# A nanobody against the strand and helix of a MoaD/ThiS family protein

The surface this nanobody covers is a β-strand and a neighbouring helix, with hydrophobic side chains between them and charged ones around the rim. It belongs to a MoaD/ThiS family protein from the TACK group of archaea.

Target sequence: MAIFISSISTRIDPDLRVKVRFVGFLARKIGSELVIEVKDGTTFSEAVFEISRKYGFGPIDLERGSHPDYLIVPLNGRSQHPNVKLKEGDEISFLPPVAGG

Starting nanobody: EVQLQASGGGLVQAGGSLRLSCAASRSISDMWEAGWYRQAPGKQRELVASIFESGIKIYPDSVKGRFAISRDNAENTVYLQMNSLKPEDTAVYYCNTRLSPTTEFWGQGTQVTVSS

All structures and effects on binding here are computed predictions, not measurements. Numbering is sequential along each chain and follows no antibody scheme.

At the start, CDR2 residues Lys57 and Tyr59 make backbone hydrogen bonds to the target strand at Glu37 and Val35, while binder Ile56 and Ile58 rest on the hydrophobic patch. On the helix, target Lys54 is held by binder Glu33, Tyr37 and Ser50. Each variant is compared with the parent sequence, the best design up to that point.

## 1. Ser50Thr/Ile58Phe

After Ser50Thr/Ile58Phe, the binder is predicted to hold the target far more loosely than the parent sequence does. Binder Ser50 normally hydrogen-bonds to target Lys54, and Ile58 lies against target Leu34 and Ile36. Both edits add bulk, but the variant has no reliable pose to show whether either causes crowding.

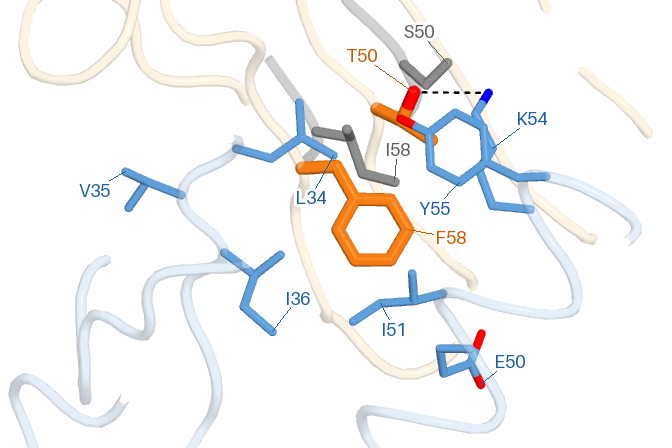
Ile58Phe and Ser50Thr, with old side chains in gray, new ones in orange, and target residues including Ile36 and Lys54 in blue. The close-ups each come from a single predicted structure, whose polar contacts are dashed; the text counts only contacts that most of the models share.

## 2. Ile56Leu/Ile58Thr

For Ile56Leu/Ile58Thr, computed binding shows a large loss. The two isoleucines cover target Leu34, Ile36, Val38 and Ala47, and without them the binder cannot be placed with confidence. Leucine changes the branching and threonine is smaller and polar, so either might spoil the hydrophobic fit.

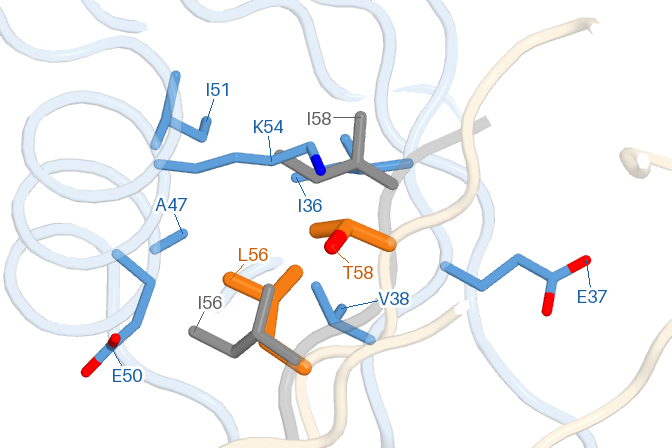
Ile56Leu and Ile58Thr beside target Ile36, Val38, Ala47 and Glu50.

## 3. Ile56Val/Arg98Gln

The predicted affinity of Ile56Val/Arg98Gln trails far behind that of the parent sequence. Binder Ile56 sits against target Val38, Ala47 and Glu50, whereas CDR3 Arg98 only grazes target Lys54. Valine may underfill the site, but the pose is uncertain and the glutamine could also contribute.

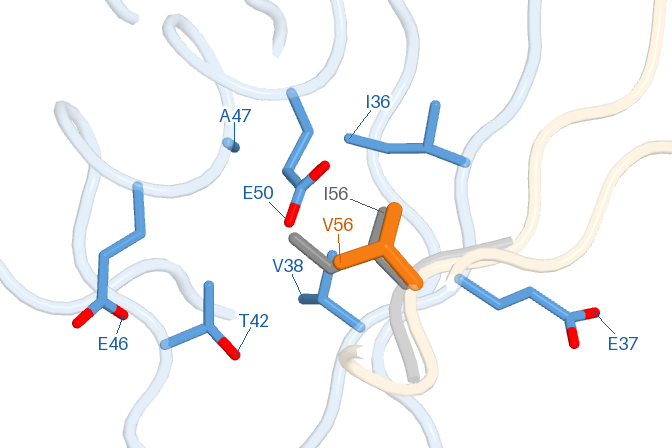
Ile56Val near target Val38, Ala47 and Glu50.

## 4. Ser54Asn/Ile58Tyr

With Ser54Asn/Ile58Tyr, the modelled grip on the target is much looser. No dependable pose emerges. Asparagine may not reproduce the serine's hydrogen bond to target Glu50, and tyrosine would bring a hydroxyl toward the nonpolar surface of target Leu34 and Ile36.

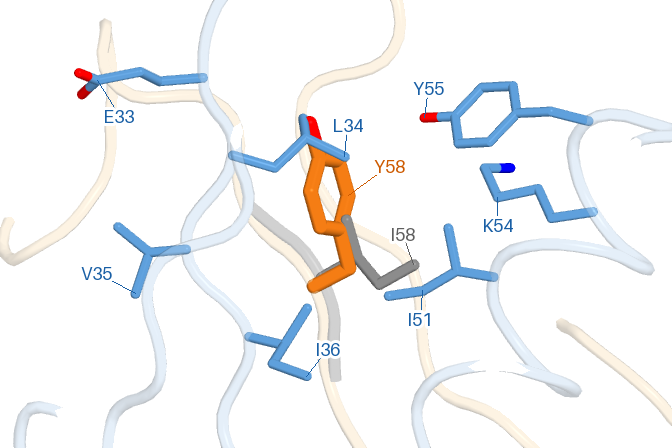
Ile58Tyr laid onto the parent pose, with target Leu34, Ile36 and Ile51.

## 5. Phe52Tyr/Tyr59Arg

Predicted binding for Phe52Tyr/Tyr59Arg comes out as a heavy loss. In the parent sequence, Phe52 leans on target Glu50 and Lys54, and Tyr59 on target Glu37. Arginine might seem suited to that glutamate, but it gives up a flat ring. The new arrangement is too uncertain to tell which edit matters.

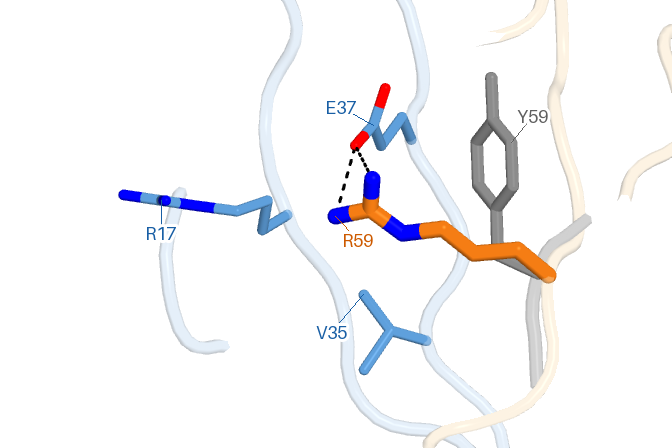
Tyr59Arg with target Arg17, Val35 and Glu37.

## 6. Glu53Arg/Ser54Asp

The affinity expected of Glu53Arg/Ser54Asp falls far below that of the parent sequence. Binder Glu53 has no persistent contact to lose, but Ser54 hydrogen-bonds to target Glu50. Aspartate could repel that glutamate, and the new arginine could repel target Arg53, although there is no trustworthy pose to check this against.

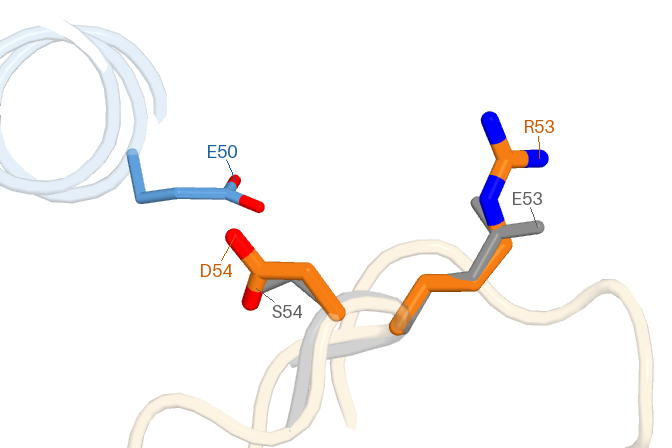
Ser54Asp and Glu53Arg laid onto the parent pose, with target Glu50.

## 7. Ile56Phe/Lys57Val

After Ile56Phe/Lys57Val, the binder is expected to hold on much more weakly. Valine cannot keep the salt bridge from binder Lys57 to target Asp15, and phenylalanine may be too large for the site beside target Val38 and Ala47. The binder's placement is unresolved.

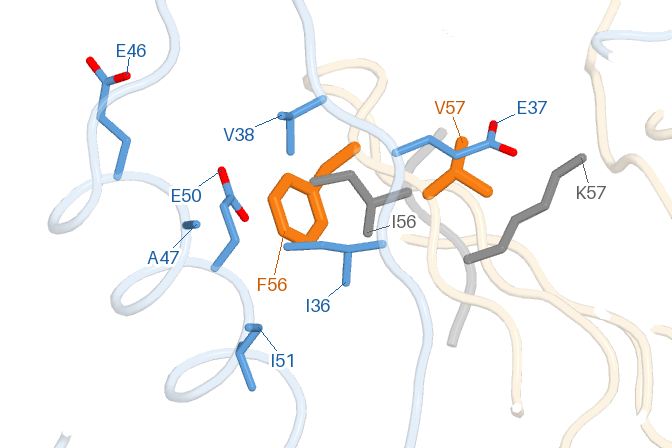
Ile56Phe and Lys57Val near target Glu37, Val38, Ala47 and Glu50.

## 8. Gly55Asp/Tyr59Phe

For Gly55Asp/Tyr59Phe, computed binding shows a gain over the parent sequence. Binder Gly55 only brushes target Glu37, whereas Asp55 lies against target Lys39 and forms a salt bridge with it. Binder Phe59 keeps the tyrosine's backbone bond to target Val35 and its contact with Glu37. The new charge pair is a plausible cause, though neither edit is tested alone. Both are carried forward.

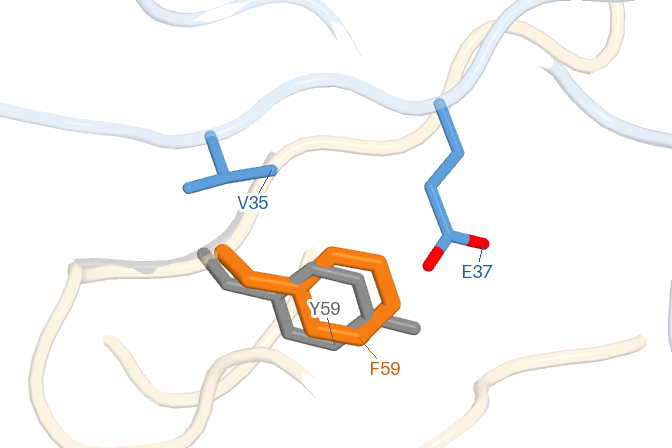
Tyr59Phe beside target Val35 and Glu37.

## 9. Ser54Lys/Ile58Arg

The modelled affinity of Ser54Lys/Ile58Arg lags far behind that of the new parent sequence. With no settled pose, we can only infer that arginine puts a charge on the hydrophobic patch at target Ile36, or that lysine is too long to replace the serine's bond to target Glu50.

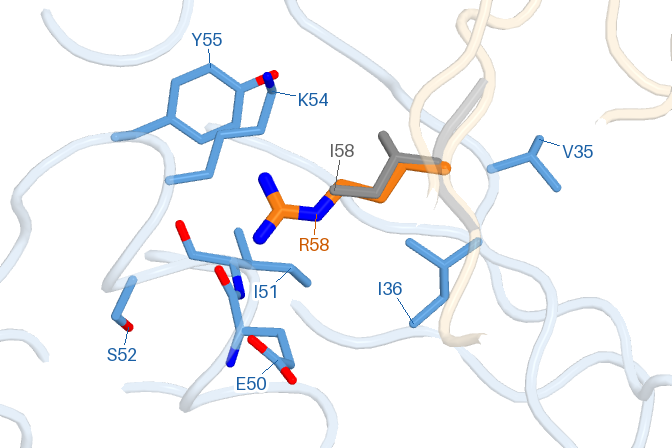
Ile58Arg laid onto the parent pose, with target Ile36, Ile51 and Lys54.

## 10. Ile28Leu/Ile58Phe

After Ile28Leu/Ile58Phe, the binder is predicted to hold the target more tightly. Binder position 28 makes no lasting contact before or after. Binder Phe58 keeps target Ile36, leaves Leu34 and reaches Ile51 and Lys54, so the ring appears to span strand and helix. Elsewhere, binder Phe52 trades target Glu50 for Arg53, binder Glu53 gains a salt bridge to that arginine, and binder Tyr37 loses its hydrogen bond to target Lys54.

Both edits are kept. Since variant 1 also contains Ile58Phe, suspicion there shifts toward Ser50Thr, although the backgrounds differ.

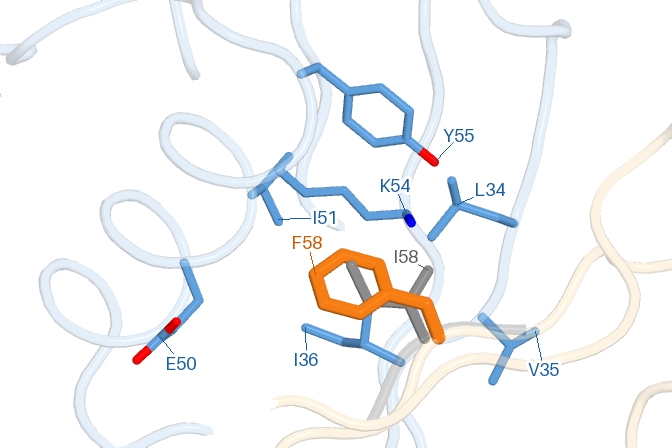
Ile58Phe among target Leu34, Ile36, Ile51 and Lys54.

## 11. Ile56Asp/Phe59Tyr

Binding computed for Ile56Asp/Phe59Tyr drops steeply, and the complex has no convincing pose. Binder Ile56 touches target Val38 and Glu50, so aspartate would replace a hydrophobic contact with a charge next to another acid. The restored tyrosine beside target Glu37 may also cost something.

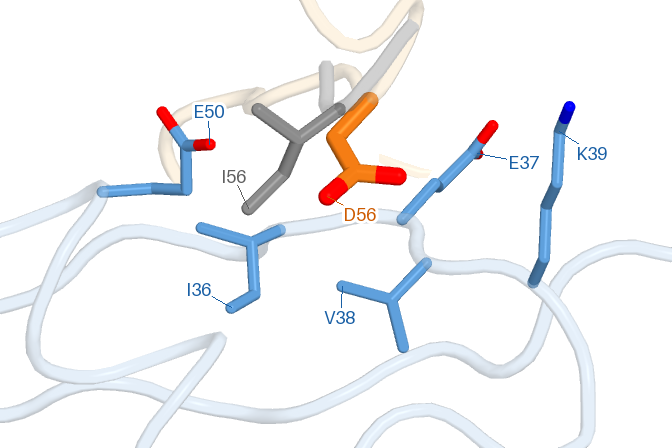
Ile56Asp laid onto the parent pose, with target Val38 and Glu50.

## 12. Trp32Tyr/Phe59Tyr

The predicted affinity of Trp32Tyr/Phe59Tyr is far lower than that of the parent sequence. Binder Tyr32 rests on target Arg53 as the tryptophan does, and Tyr59 retains the contacts with target Val35 and Glu37. Binder Arg98 loses a hydrogen bond that the parent sequence makes to the backbone of target Lys54. These modest changes do not readily explain so large a loss.

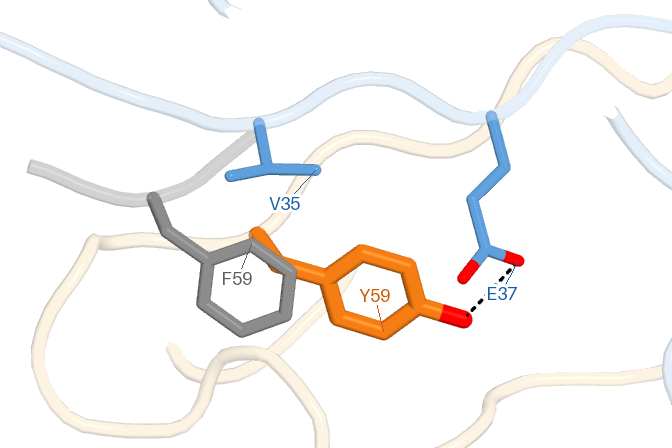
Phe59Tyr beside target Val35 and Glu37.

## 13. Trp32Phe/Phe59Leu

With Trp32Phe/Phe59Leu, the modelled hold on the target is far looser. Both side chains shrink, which could leave less surface against target Arg53 and Glu37 respectively, but the pose is too doubtful to confirm it.

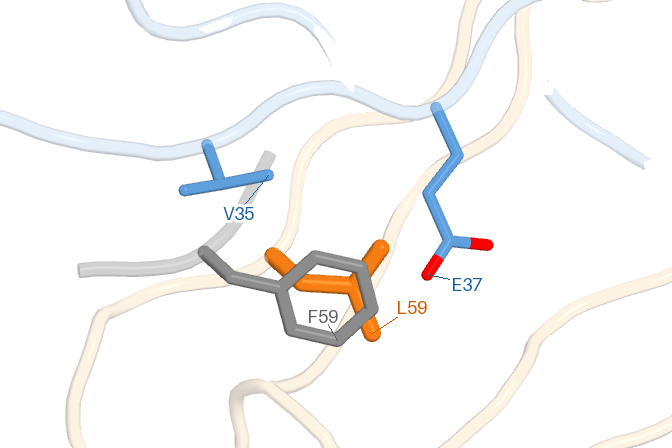
Phe59Leu beside target Val35 and Glu37.

## 14. Phe52Val/Ser54Thr

For Phe52Val/Ser54Thr, predicted binding improves on the parent sequence. Binder Val52 sits against target Glu50, where the phenylalanine instead touches target Arg53 and Lys54. Binder Thr54 preserves the serine's hydrogen bond to target Glu50. Two compact, β-branched residues may fit well around that glutamate, though their contributions cannot be separated. Both pass into the parent sequence.

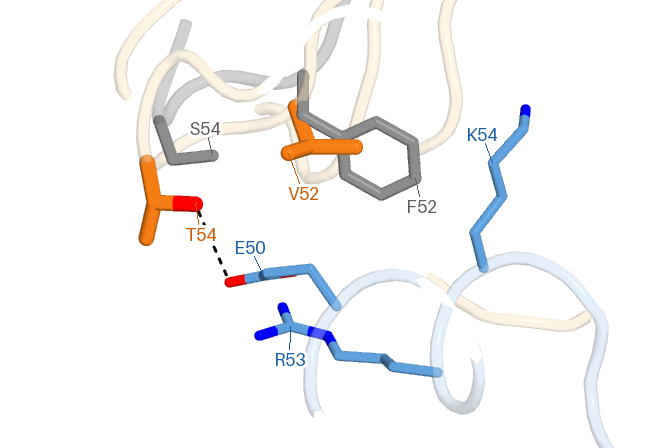
Phe52Val and Ser54Thr with target Glu50, Arg53 and Lys54.

## 15. Val52Leu/Phe59Glu

The computed affinity of Val52Leu/Phe59Glu trails that of the parent sequence by a wide margin. Binder Leu52 still touches target Glu50. Binder Glu59 keeps the backbone bond to target Val35 and gains a salt bridge to target Arg17, but puts a like charge beside target Glu37 in place of ring packing. Binder Thr54 also loses its bond to target Glu50, and binder Lys64 leaves target Val35. The new bridge apparently cannot pay for all this.

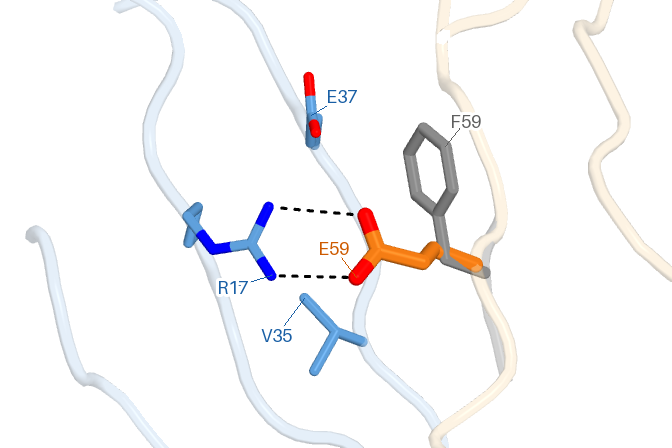
Phe59Glu with target Arg17, Val35 and Glu37.

## 16. Asp55Glu/Lys57Arg

After Asp55Glu/Lys57Arg, the binder is expected to grip far more loosely, and it finds no reliable position. Both charges are conserved, which suggests that at least one of the salt bridges to target Lys39 and Asp15 depends on side-chain length or shape.

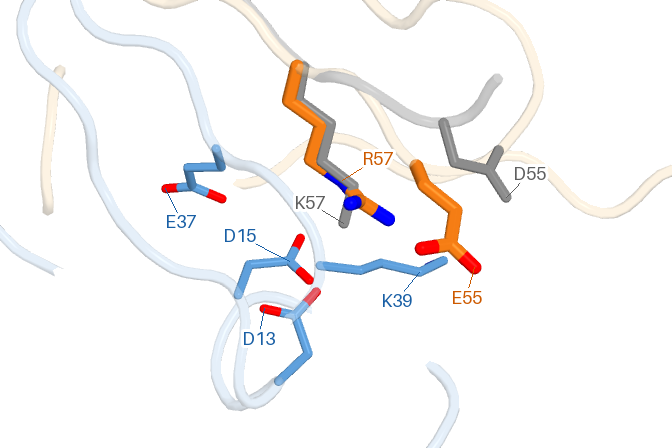
Lys57Arg and Asp55Glu laid onto the parent pose, with target Asp15, Glu37 and Lys39.

## 17. Glu53Gln/Arg98Glu

Modelled binding for Glu53Gln/Arg98Glu shows a loss relative to the parent sequence. Binder position 53 gives up its salt bridge to target Arg53, and position 98 its hydrogen bond to the backbone of target Lys54. Glutamate removes a like charge near that lysine, yet neither new residue makes a stable contact.

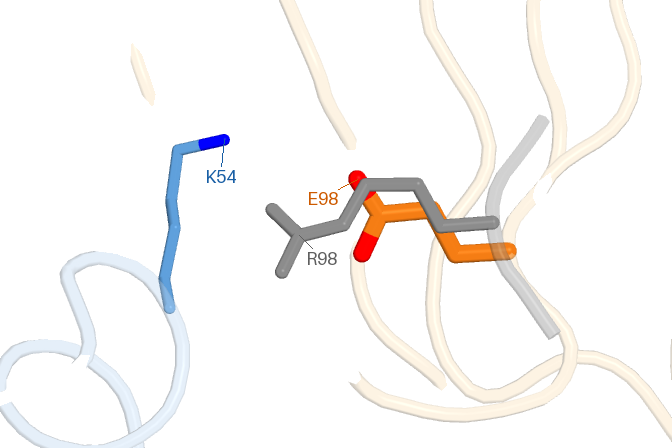
Arg98Glu with target Lys54.

## 18. Glu33Asp/Phe59Met

The predicted affinity of Glu33Asp/Phe59Met falls far short of the parent sequence's. Binder Asp33 keeps the salt bridge to target Lys54 but no longer packs along it. Binder Met59 retains the contacts with target Val35 and Glu37, while binder Glu53 loses its bridge to target Arg53. A looser hold on the helix may be responsible, as may the missing ring.

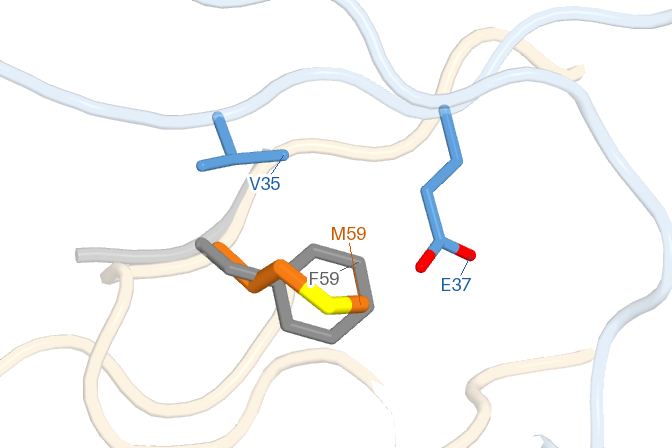
Phe59Met beside target Val35 and Glu37.

## The resulting design

The best design overall is variant 14, which carries Ile28Leu/Phe52Val/Ser54Thr/Gly55Asp/Ile58Phe/Tyr59Phe. It is predicted to bind far better than the starting nanobody, and its interface is modelled with confidence.

Final sequence: EVQLQASGGGLVQAGGSLRLSCAASRSLSDMWEAGWYRQAPGKQRELVASIVETDIKFFPDSVKGRFAISRDNAENTVYLQMNSLKPEDTAVYYCNTRLSPTTEFWGQGTQVTVSS

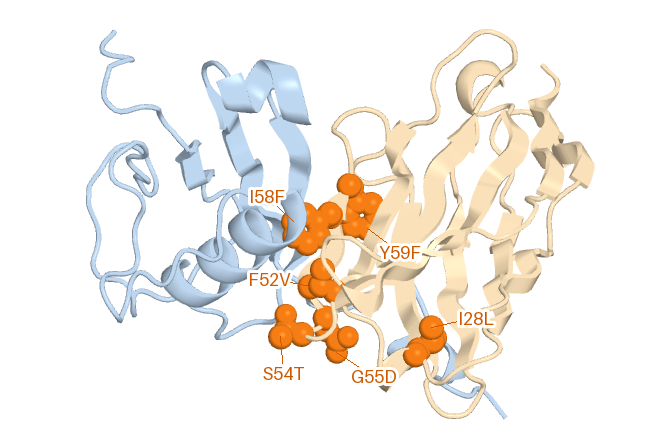
The final complex, with the target pale blue, the binder pale orange and side chains that differ from the start as orange spheres.

## What this target wants from a binder

Every edit comes paired with another, so preferences at single positions are inferences. The predictions favor a CDR2 that pairs its backbone with the target strand through positions 57 and 59 and fills the space between strand and helix with hydrophobic side chains. Binder Ile56 covers target Ile36 and Val38, Phe58 reaches target Ile51, and Phe59 lays a ring against target Glu37.

Around that core they favor matched charges: binder Asp55 with target Lys39, Lys57 with target Asp15, Glu53 with target Arg53, and Glu33 with target Lys54. Small hydroxyl residues suit the helix, with binder Ser50 bonding to target Lys54 and Thr54 to target Glu50. A compact Val52, the broad ring of Trp32 and a hydrogen bond from Arg98 complete the binder's contacts there.

The predictions argue against replacing binder Ile56, putting polar or charged groups at position 58, putting charges at 54, or removing the ring at 59. Even conservative swaps accompany large predicted losses, so length and shape deserve as much care as charge.